# Editing a minibinder against an alphaproteobacterial aspartate aminotransferase

Target, possibly a single domain of the enzyme: MQSRNSPLSPEIWLSDLFASKAVQQGAVIRRKARDVERFAGMDAFLREIDRRGYQVVENSGQLVIFCNRAPLRWLTPPPISSKEIGQKSFKDFARPDAP

Starting binder, 90 residues: HYYEADVTVKFDKDKNELTVTLELGDEKKTKTVSADDLYDLDDDGDPELSLSDALYAIELLGLDFEVESFEKYIDDDGFQTYKFKIKILN

Backbone model:
């Protein structure tokens, strides 16, 4: 993985993102995955997300970032891809959440 | 060679527009673009001018640049503003 042709360091970009008002307020924000890769690198971004206990999903090239520690609930089942159909297991389907 | 310049990016949320002003020596260039094309953040509350959107707005000037420093503030008219000091690369 080489240069992302970014005009500033990933550390400065990430610092600005997580200092934003929306993040400080625990909001749900969106960023293009391509921009996160360009300015921060996905690995560094995901490590910071994980360190903060946040969650992120990607849809159609956009990252939806939940800047809080509230658990997510998937209210509709996600579509099953052809790849996932072949790997479905009984344990995964019947496993309840702890406590 | 590097040329140092100041760039201000202002966000008018009522018009959904970004205004980029480049000051290089005695030259001043201003460009206004729709934030629809650059705004990749959906902030459910009060939209915030992101650093990424500000940087893309500067890139629309067609410059090859590096950021030396920047600050974010609300200007006298109430516009969210990034002010950059940049080096323009040849």
């Amino acid at each position: 993985m080489q240069s992302r042709n970014s005009p500033l360091s990933p550390e400065i970009w990430l610092s600005d993102l997580f200092a934003s008002k929306a993040v400080q307020q625990g909001a749900v924000i969106r960023r293009k995955a391509r921009d996160v890769e360009r300015f921060a690198g996905m690995d560094a971004f995901l490590r910071e997300i994980d360190r903060r206990g946040y969650q992120v999903v990607e849809n159609s090239g956009q990252l939806v970032i939940f800047c809080n520690r509230a658990p997510l609930r998937w209210l509709t089942p996600p579509p099953i891809s052809s790849k996932e159909i072949g790997q479905k297991s009984f344990k995964d389907f019947a496993r309840p959440d702890a406590p | 060679h590097y040329y140092e310049a100041d760039v201000t990016v202002k966000f008018d949320k009522d018009k959904n527009e970004l205004t980029v002003t480049l000051e290089l020596g005695d030259e001043k260039k201003t460009k206004t673009v729709s934030a629809d094309d650059l705004y990749d953040l959906d902030d459910d509350g009060d939209p915030e001018l992101s650093l990424s959107d500000a940087l893309y707005a500067i890139e629309l000037l067609g410059l090859d640049f590096e950021v030396e420093s920047f600050e974010k503030y609300i200007d006298d008219d109430g516009f969210q503003t990034y002010k950059f000091k940049i080096k323009i690369l040849n």

The site on the target comprised a loop (P7, L8, S9), helical residues (I12, W13, D16, D35, R38, F39) and a largely basic strand (V28 to K32). The binder met it with helix 1 and strand 4, while an acidic loop lay near the basic strand. Nothing was measured: all structures and effects on binding here are a model's predictions.

Each step was made on the best design so far, called the reference, and compared with it.

## Helix 1 and the acidic loop

Step 1, E59W+F65M, was predicted to be detrimental to binding. In the reference, E59 on helix 1 formed a salt bridge with target R38, and F65 on strand 4 rested against target P7. The variant could not be placed reliably. Losing either the charge pair or the ring against proline could explain that, and the starting design remained the reference.

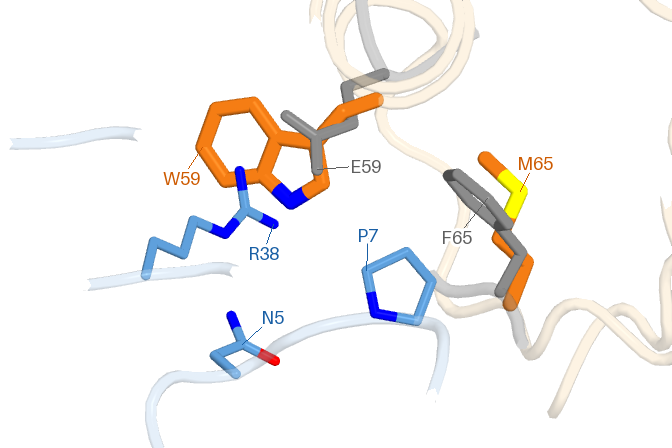
E59W+F65M laid onto the earlier pose near target N5, P7 and R38, with old side chains gray, new ones orange and target residues blue. Throughout, dashed lines are the polar contacts of just the one model drawn; a bond that most other predictions lack is treated as absent in the text.

With L41Y+Y56D in step 2, the modelled interaction suffered. Binder Y56 had hydrogen-bonded to target D35 and lain against D35 and F39. Aspartate gained a salt bridge to target K32, but gave up that packing and put a negative charge beside D35, probably a poor trade. Binder loop position 41 only grazed the target with either residue.

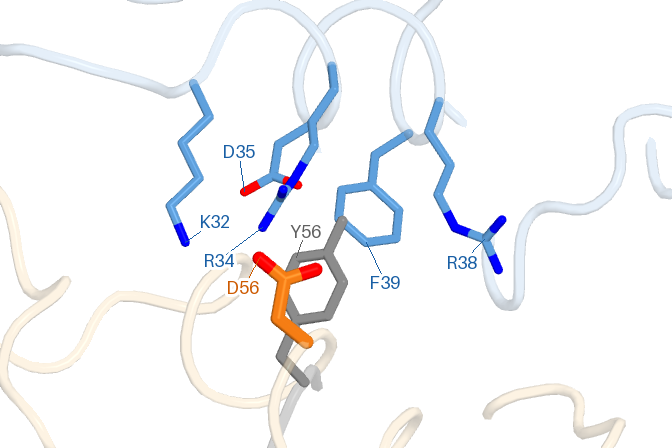
Y56D with target K32, R34, D35, R38 and F39.

The D40K+E59P variant of step 3 was predicted to bind far worse. Binder D40 sat near the like-charged target D35, so lysine might have offered relief, but no dependable pose emerged. Proline removed the charge that paired with target R38 and may also have distorted helix 1, since it lacks a backbone NH.

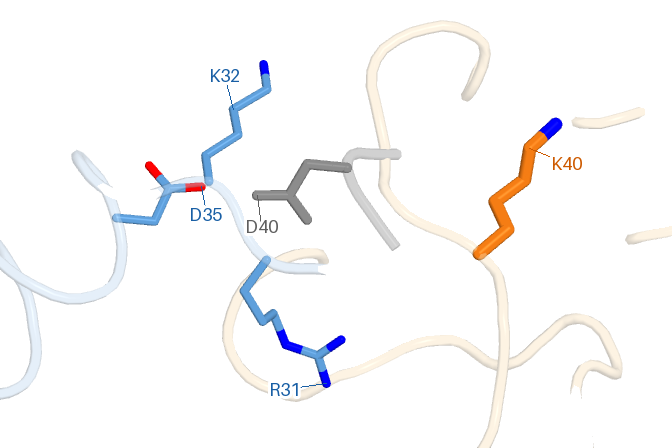
D40K laid onto the earlier pose, with target R31, K32 and D35.

Under D40R+E48L+E59Q, step 4, the interface was expected to become far weaker. Binder E48 had only skimmed target S20 to A22, and the variant's placement was uncertain. Glutamine suits a helix, so helix breaking is an unlikely explanation here. Removing three acids near a basic surface, including the partner of target R38, is more plausible.

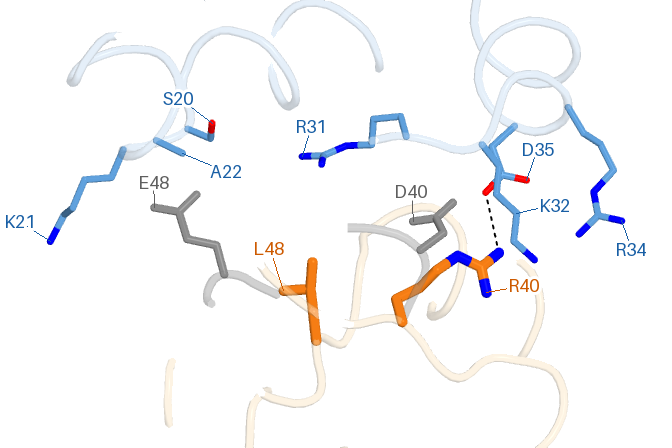
D40R+E48L with target S20, K21, A22, R31, K32, R34 and D35.

Step 5, D43L+S50Y, was neutral for predicted binding. In the binder loop, Y50 leaned on target R31, which serine had hardly reached, and L43 brushed target R30. Meanwhile binder S52 gained contact with target D35 but lost its hydrogen bond to W13. These changes may have cancelled, and neither edit was kept.

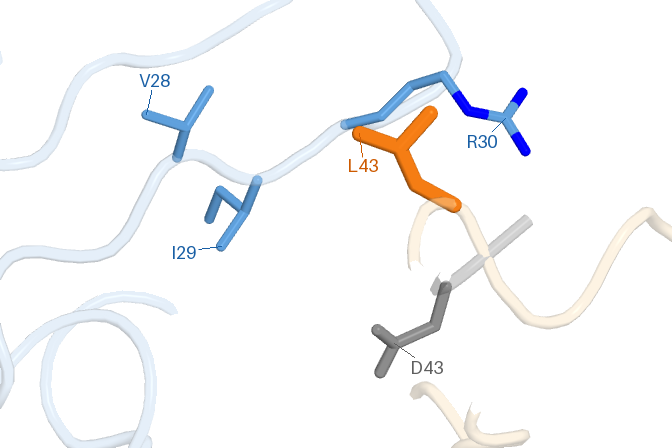
D43L with target V28, I29 and R30, the old binder laid onto the new pose.

In step 6, D40Y+S52W, the computed interaction suffered badly. The small S52 on helix 1 had hydrogen-bonded to target W13 while nestling against F39. Tryptophan probably did not fit there, although without a reliable pose its effect cannot be separated from that of replacing binder D40.

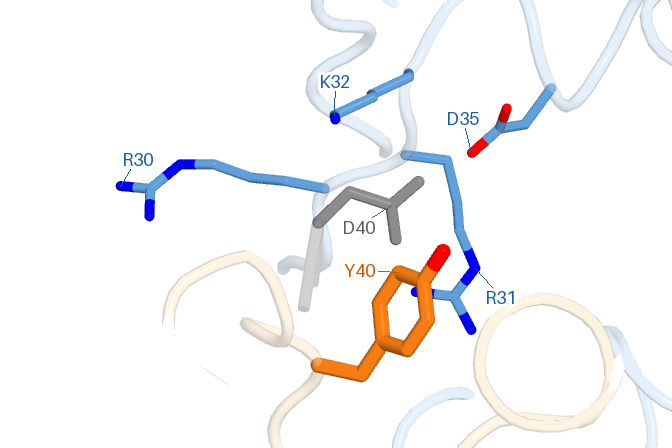
D40Y laid onto the earlier pose, with target R30, R31, K32 and D35.

## The hydrophobic face and its neighbours

The L51A+E66A+V67G variant of step 7 was predicted to bind worse. L51 on helix 1 had pressed against target W13 and D16, which alanine scarcely reached. On strand 4, G67 kept the backbone hydrogen bond to target P7 but lost valine's packing, while position 66 stayed marginal. Reduced nonpolar burial is the likely cost.

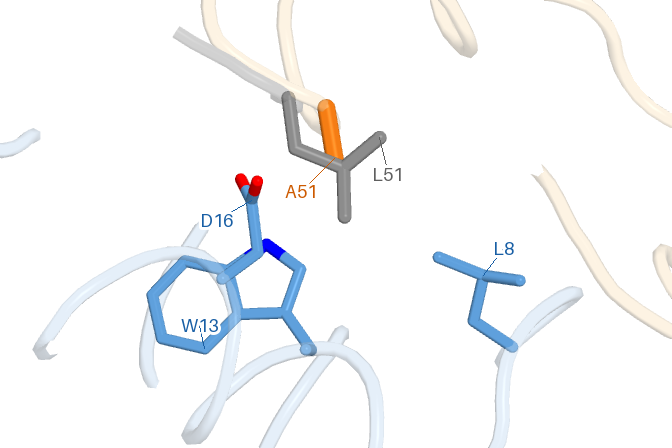
L51A with target L8, W13 and D16.

Step 8, L41P+L55V, was beneficial for modelled binding and became the reference. V55 on helix 1 kept leucine's contacts with target P7 and F39, and P41 only grazed target R30. Binder L51 now reached target L8, and S52 reached D35, although binder Y82 lost its hydrogen bond to target D16. The shorter valine may have let the helix settle, or proline may have stiffened the loop.

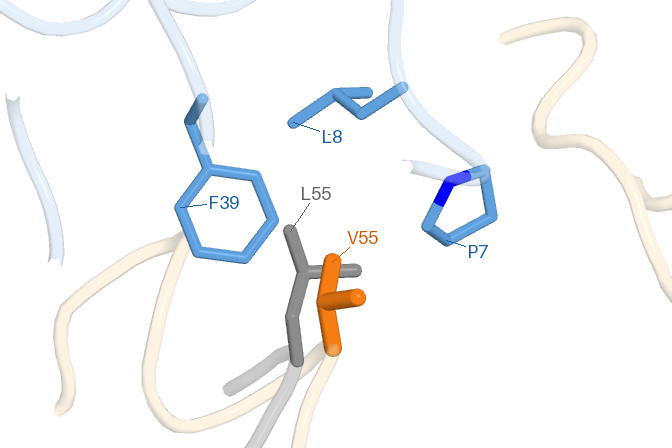
L55V with target P7, L8 and F39.

With D42M+E59Q in step 9, the predicted interaction suffered heavily. Each edit removed a salt bridge, binder D42 to target R31 and binder E59 to target R38, and no trustworthy pose remained. Glutamine has roughly glutamate's shape, so this again suggested that charge mattered at 59, though the edit was not isolated.

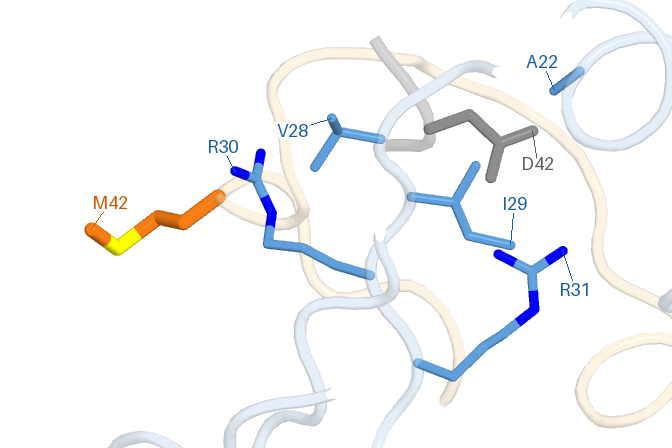
D42M laid onto the earlier pose, with target A22 and V28 to R31.

The D37Y+Y56A+V67I variant of step 10 was expected to bind far worse. Binder Y37 gained a backbone hydrogen bond to target K32, and I67 preserved valine's contacts with target P7 and L8. Alanine at 56, however, lost the hydrogen bond to target D35 and the packing across D35, R38 and F39. As in step 2, the missing tyrosine was the main suspect.

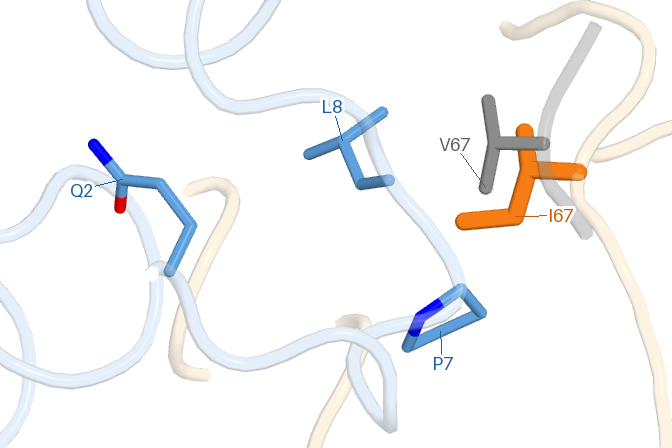
V67I with target Q2, P7 and L8.

## The loop, helix 1 and the edge of strand 4

Under D42N+E48G, step 11, the modelled interface became stronger, and both edits were carried forward. The pose shifted, and binder position 42 exchanged its salt bridge with target R31 for packing and a backbone hydrogen bond at R30. Binder D44 gained a salt bridge to R30 and a backbone hydrogen bond to R31. Position 48 made no lasting contact before or after, though glycine may have helped the loop rearrange.

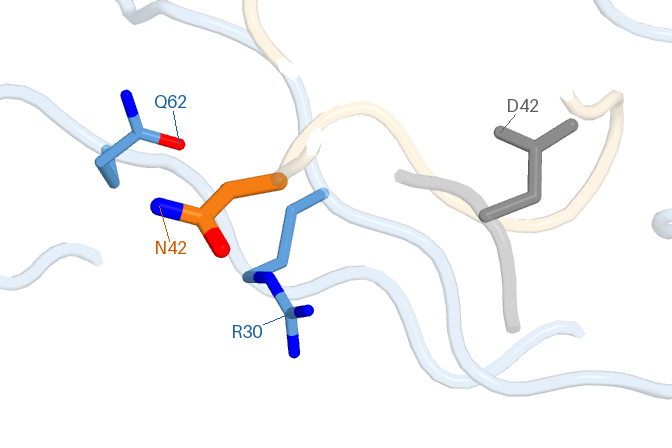
D42N with target R30 and Q62, the old binder laid onto the new pose.

Step 12, L51R+E66K, was strongly detrimental to predicted binding. Binder L51 had sat among target L8, W13 and D16, whereas E66 hardly met P7. Arginine could in principle pair with D16, but the variant had no credible pose. Forcing a charge between leucine and tryptophan was probably too costly.

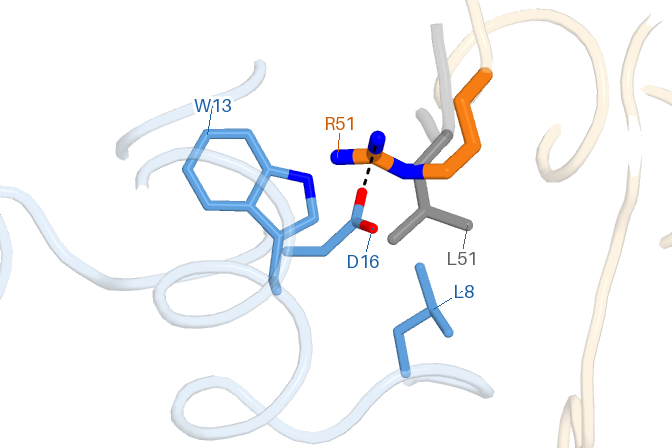
L51R with target L8, W13 and D16.

In step 13, N42D+V55L restored two starting residues, and the computed interaction suffered. Binder D42 lost asparagine's hold on target R30 without recovering its old salt bridge, and binder D44 lost its bonds to R30 and R31. L55 contacted target L8 and F39 but no longer P7. Either reversal could have been responsible.

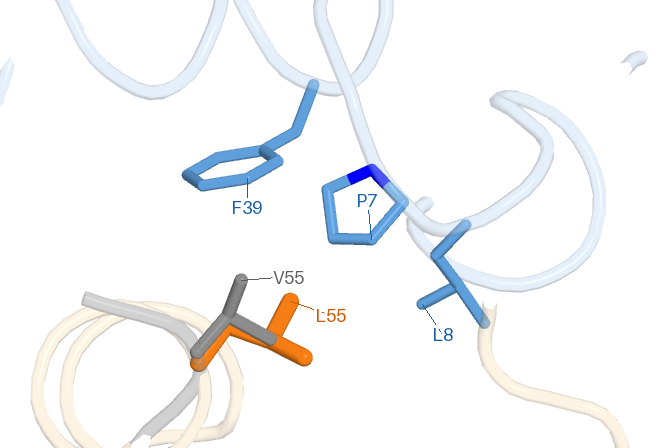
V55L with target P7, L8 and F39.

The Y39M+D43N+D64N variant of step 14 was predicted to bind about as well and was not kept. Binder loop positions 39 and 64 had no stable contact either way. N43 removed a negative charge near target D35 but also lost packing against R31, while binder D46 picked up a salt bridge to R31. The loop apparently swapped contacts for others of similar value.

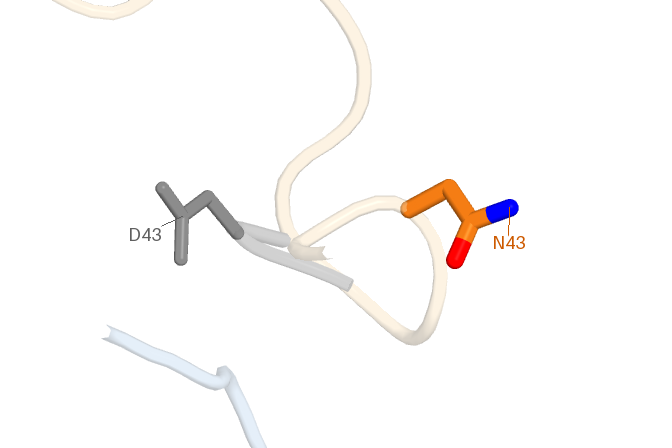
D43N, with the old binder laid onto the new pose and no target residue near enough to draw.

Under G45V+L63I+E66W, step 15, the predicted interface became stronger, giving a new reference. Where E66 on strand 4 had only brushed target P7, tryptophan spread across Q2, P7, L8 and S9. Binder V45 grazed target V28 and R30, and I63 had no lasting contact. The pose shifted too: binder D46 paired with target R31, while the N42 hydrogen bond and D44 salt bridge to R30 disappeared. The broad indole is the likeliest contributor, but it was never tried alone.

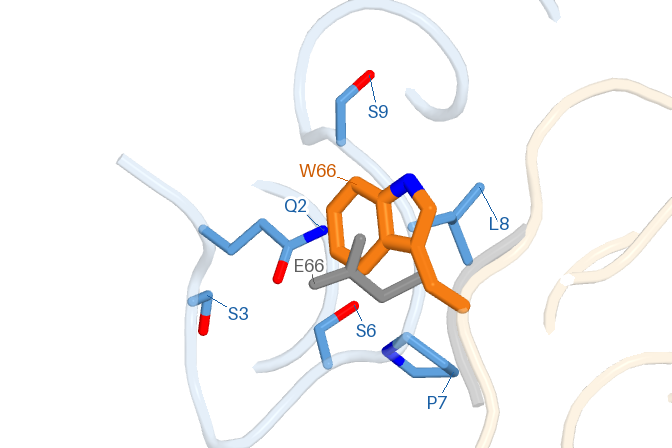
E66W with target Q2, S3, S6, P7, L8 and S9.

Step 16, D44W+D46V, was detrimental to modelled binding. Binder D46 had lain against target I29 and formed a salt bridge with R31, and valine did neither. Position 44 held no steady contact as aspartate or tryptophan. The loop probably lost a useful anchor for hydrophobic side chains that found no partner.

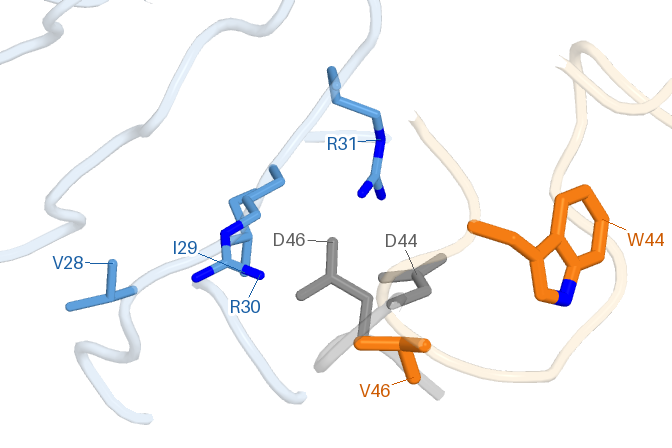
D44W+D46V with target V28, I29, R30 and R31.

## The whole interface

The best design came from step 15 and carried L41P+D42N+G45V+E48G+L55V+L63I+E66W. It was predicted to bind far better than the start, with a confidently modelled interface.

Final binder: HYYEADVTVKFDKDKNELTVTLELGDEKKTKTVSADDLYDPNDDVDPGLSLSDAVYAIELLGIDFWVESFEKYIDDDGFQTYKFKIKILN

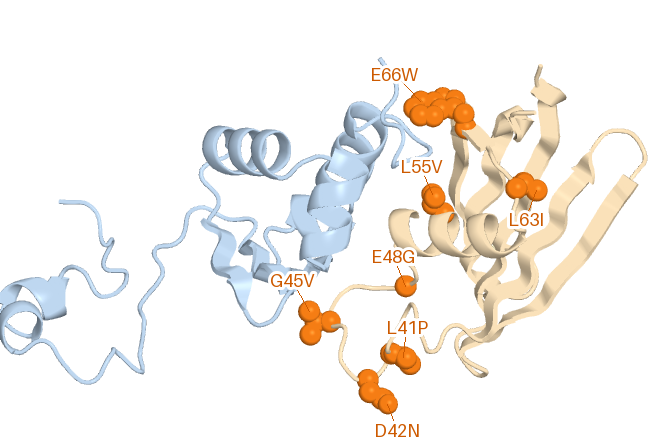
The final complex, with the target pale blue, the binder pale orange and side chains that differ from the start as orange spheres.

Every step combined edits, so preferences at single positions remain inferences. On binder helix 1, the predictions favor leucine at 51 against target L8 and W13, a small hydrogen-bonding residue at 52 for W13, and a compact hydrophobe at 55 against P7 and F39. They also favor tyrosine at 56 for target D35 and F39, and an acid at 59 for R38.

On binder strand 4, they favor a large aromatic at 66 over the target loop, alongside the retained F65 and the backbone hydrogen bond from 67 to target P7. Binder F70 against target I12, and K72 paired with target D16, completed that edge but were never edited. The binder loop tolerated more change, and in the final pose an acid at 46 facing target R31 was favored.

The predictions argue against charging or trimming binder position 51, adding bulk at 52, removing the ring at 56, and replacing the acids at 46 and 59. Binder D40 also deserves caution: despite its starting position near target D35, every variant that replaced it was predicted to bind far worse, though always alongside another suspect edit.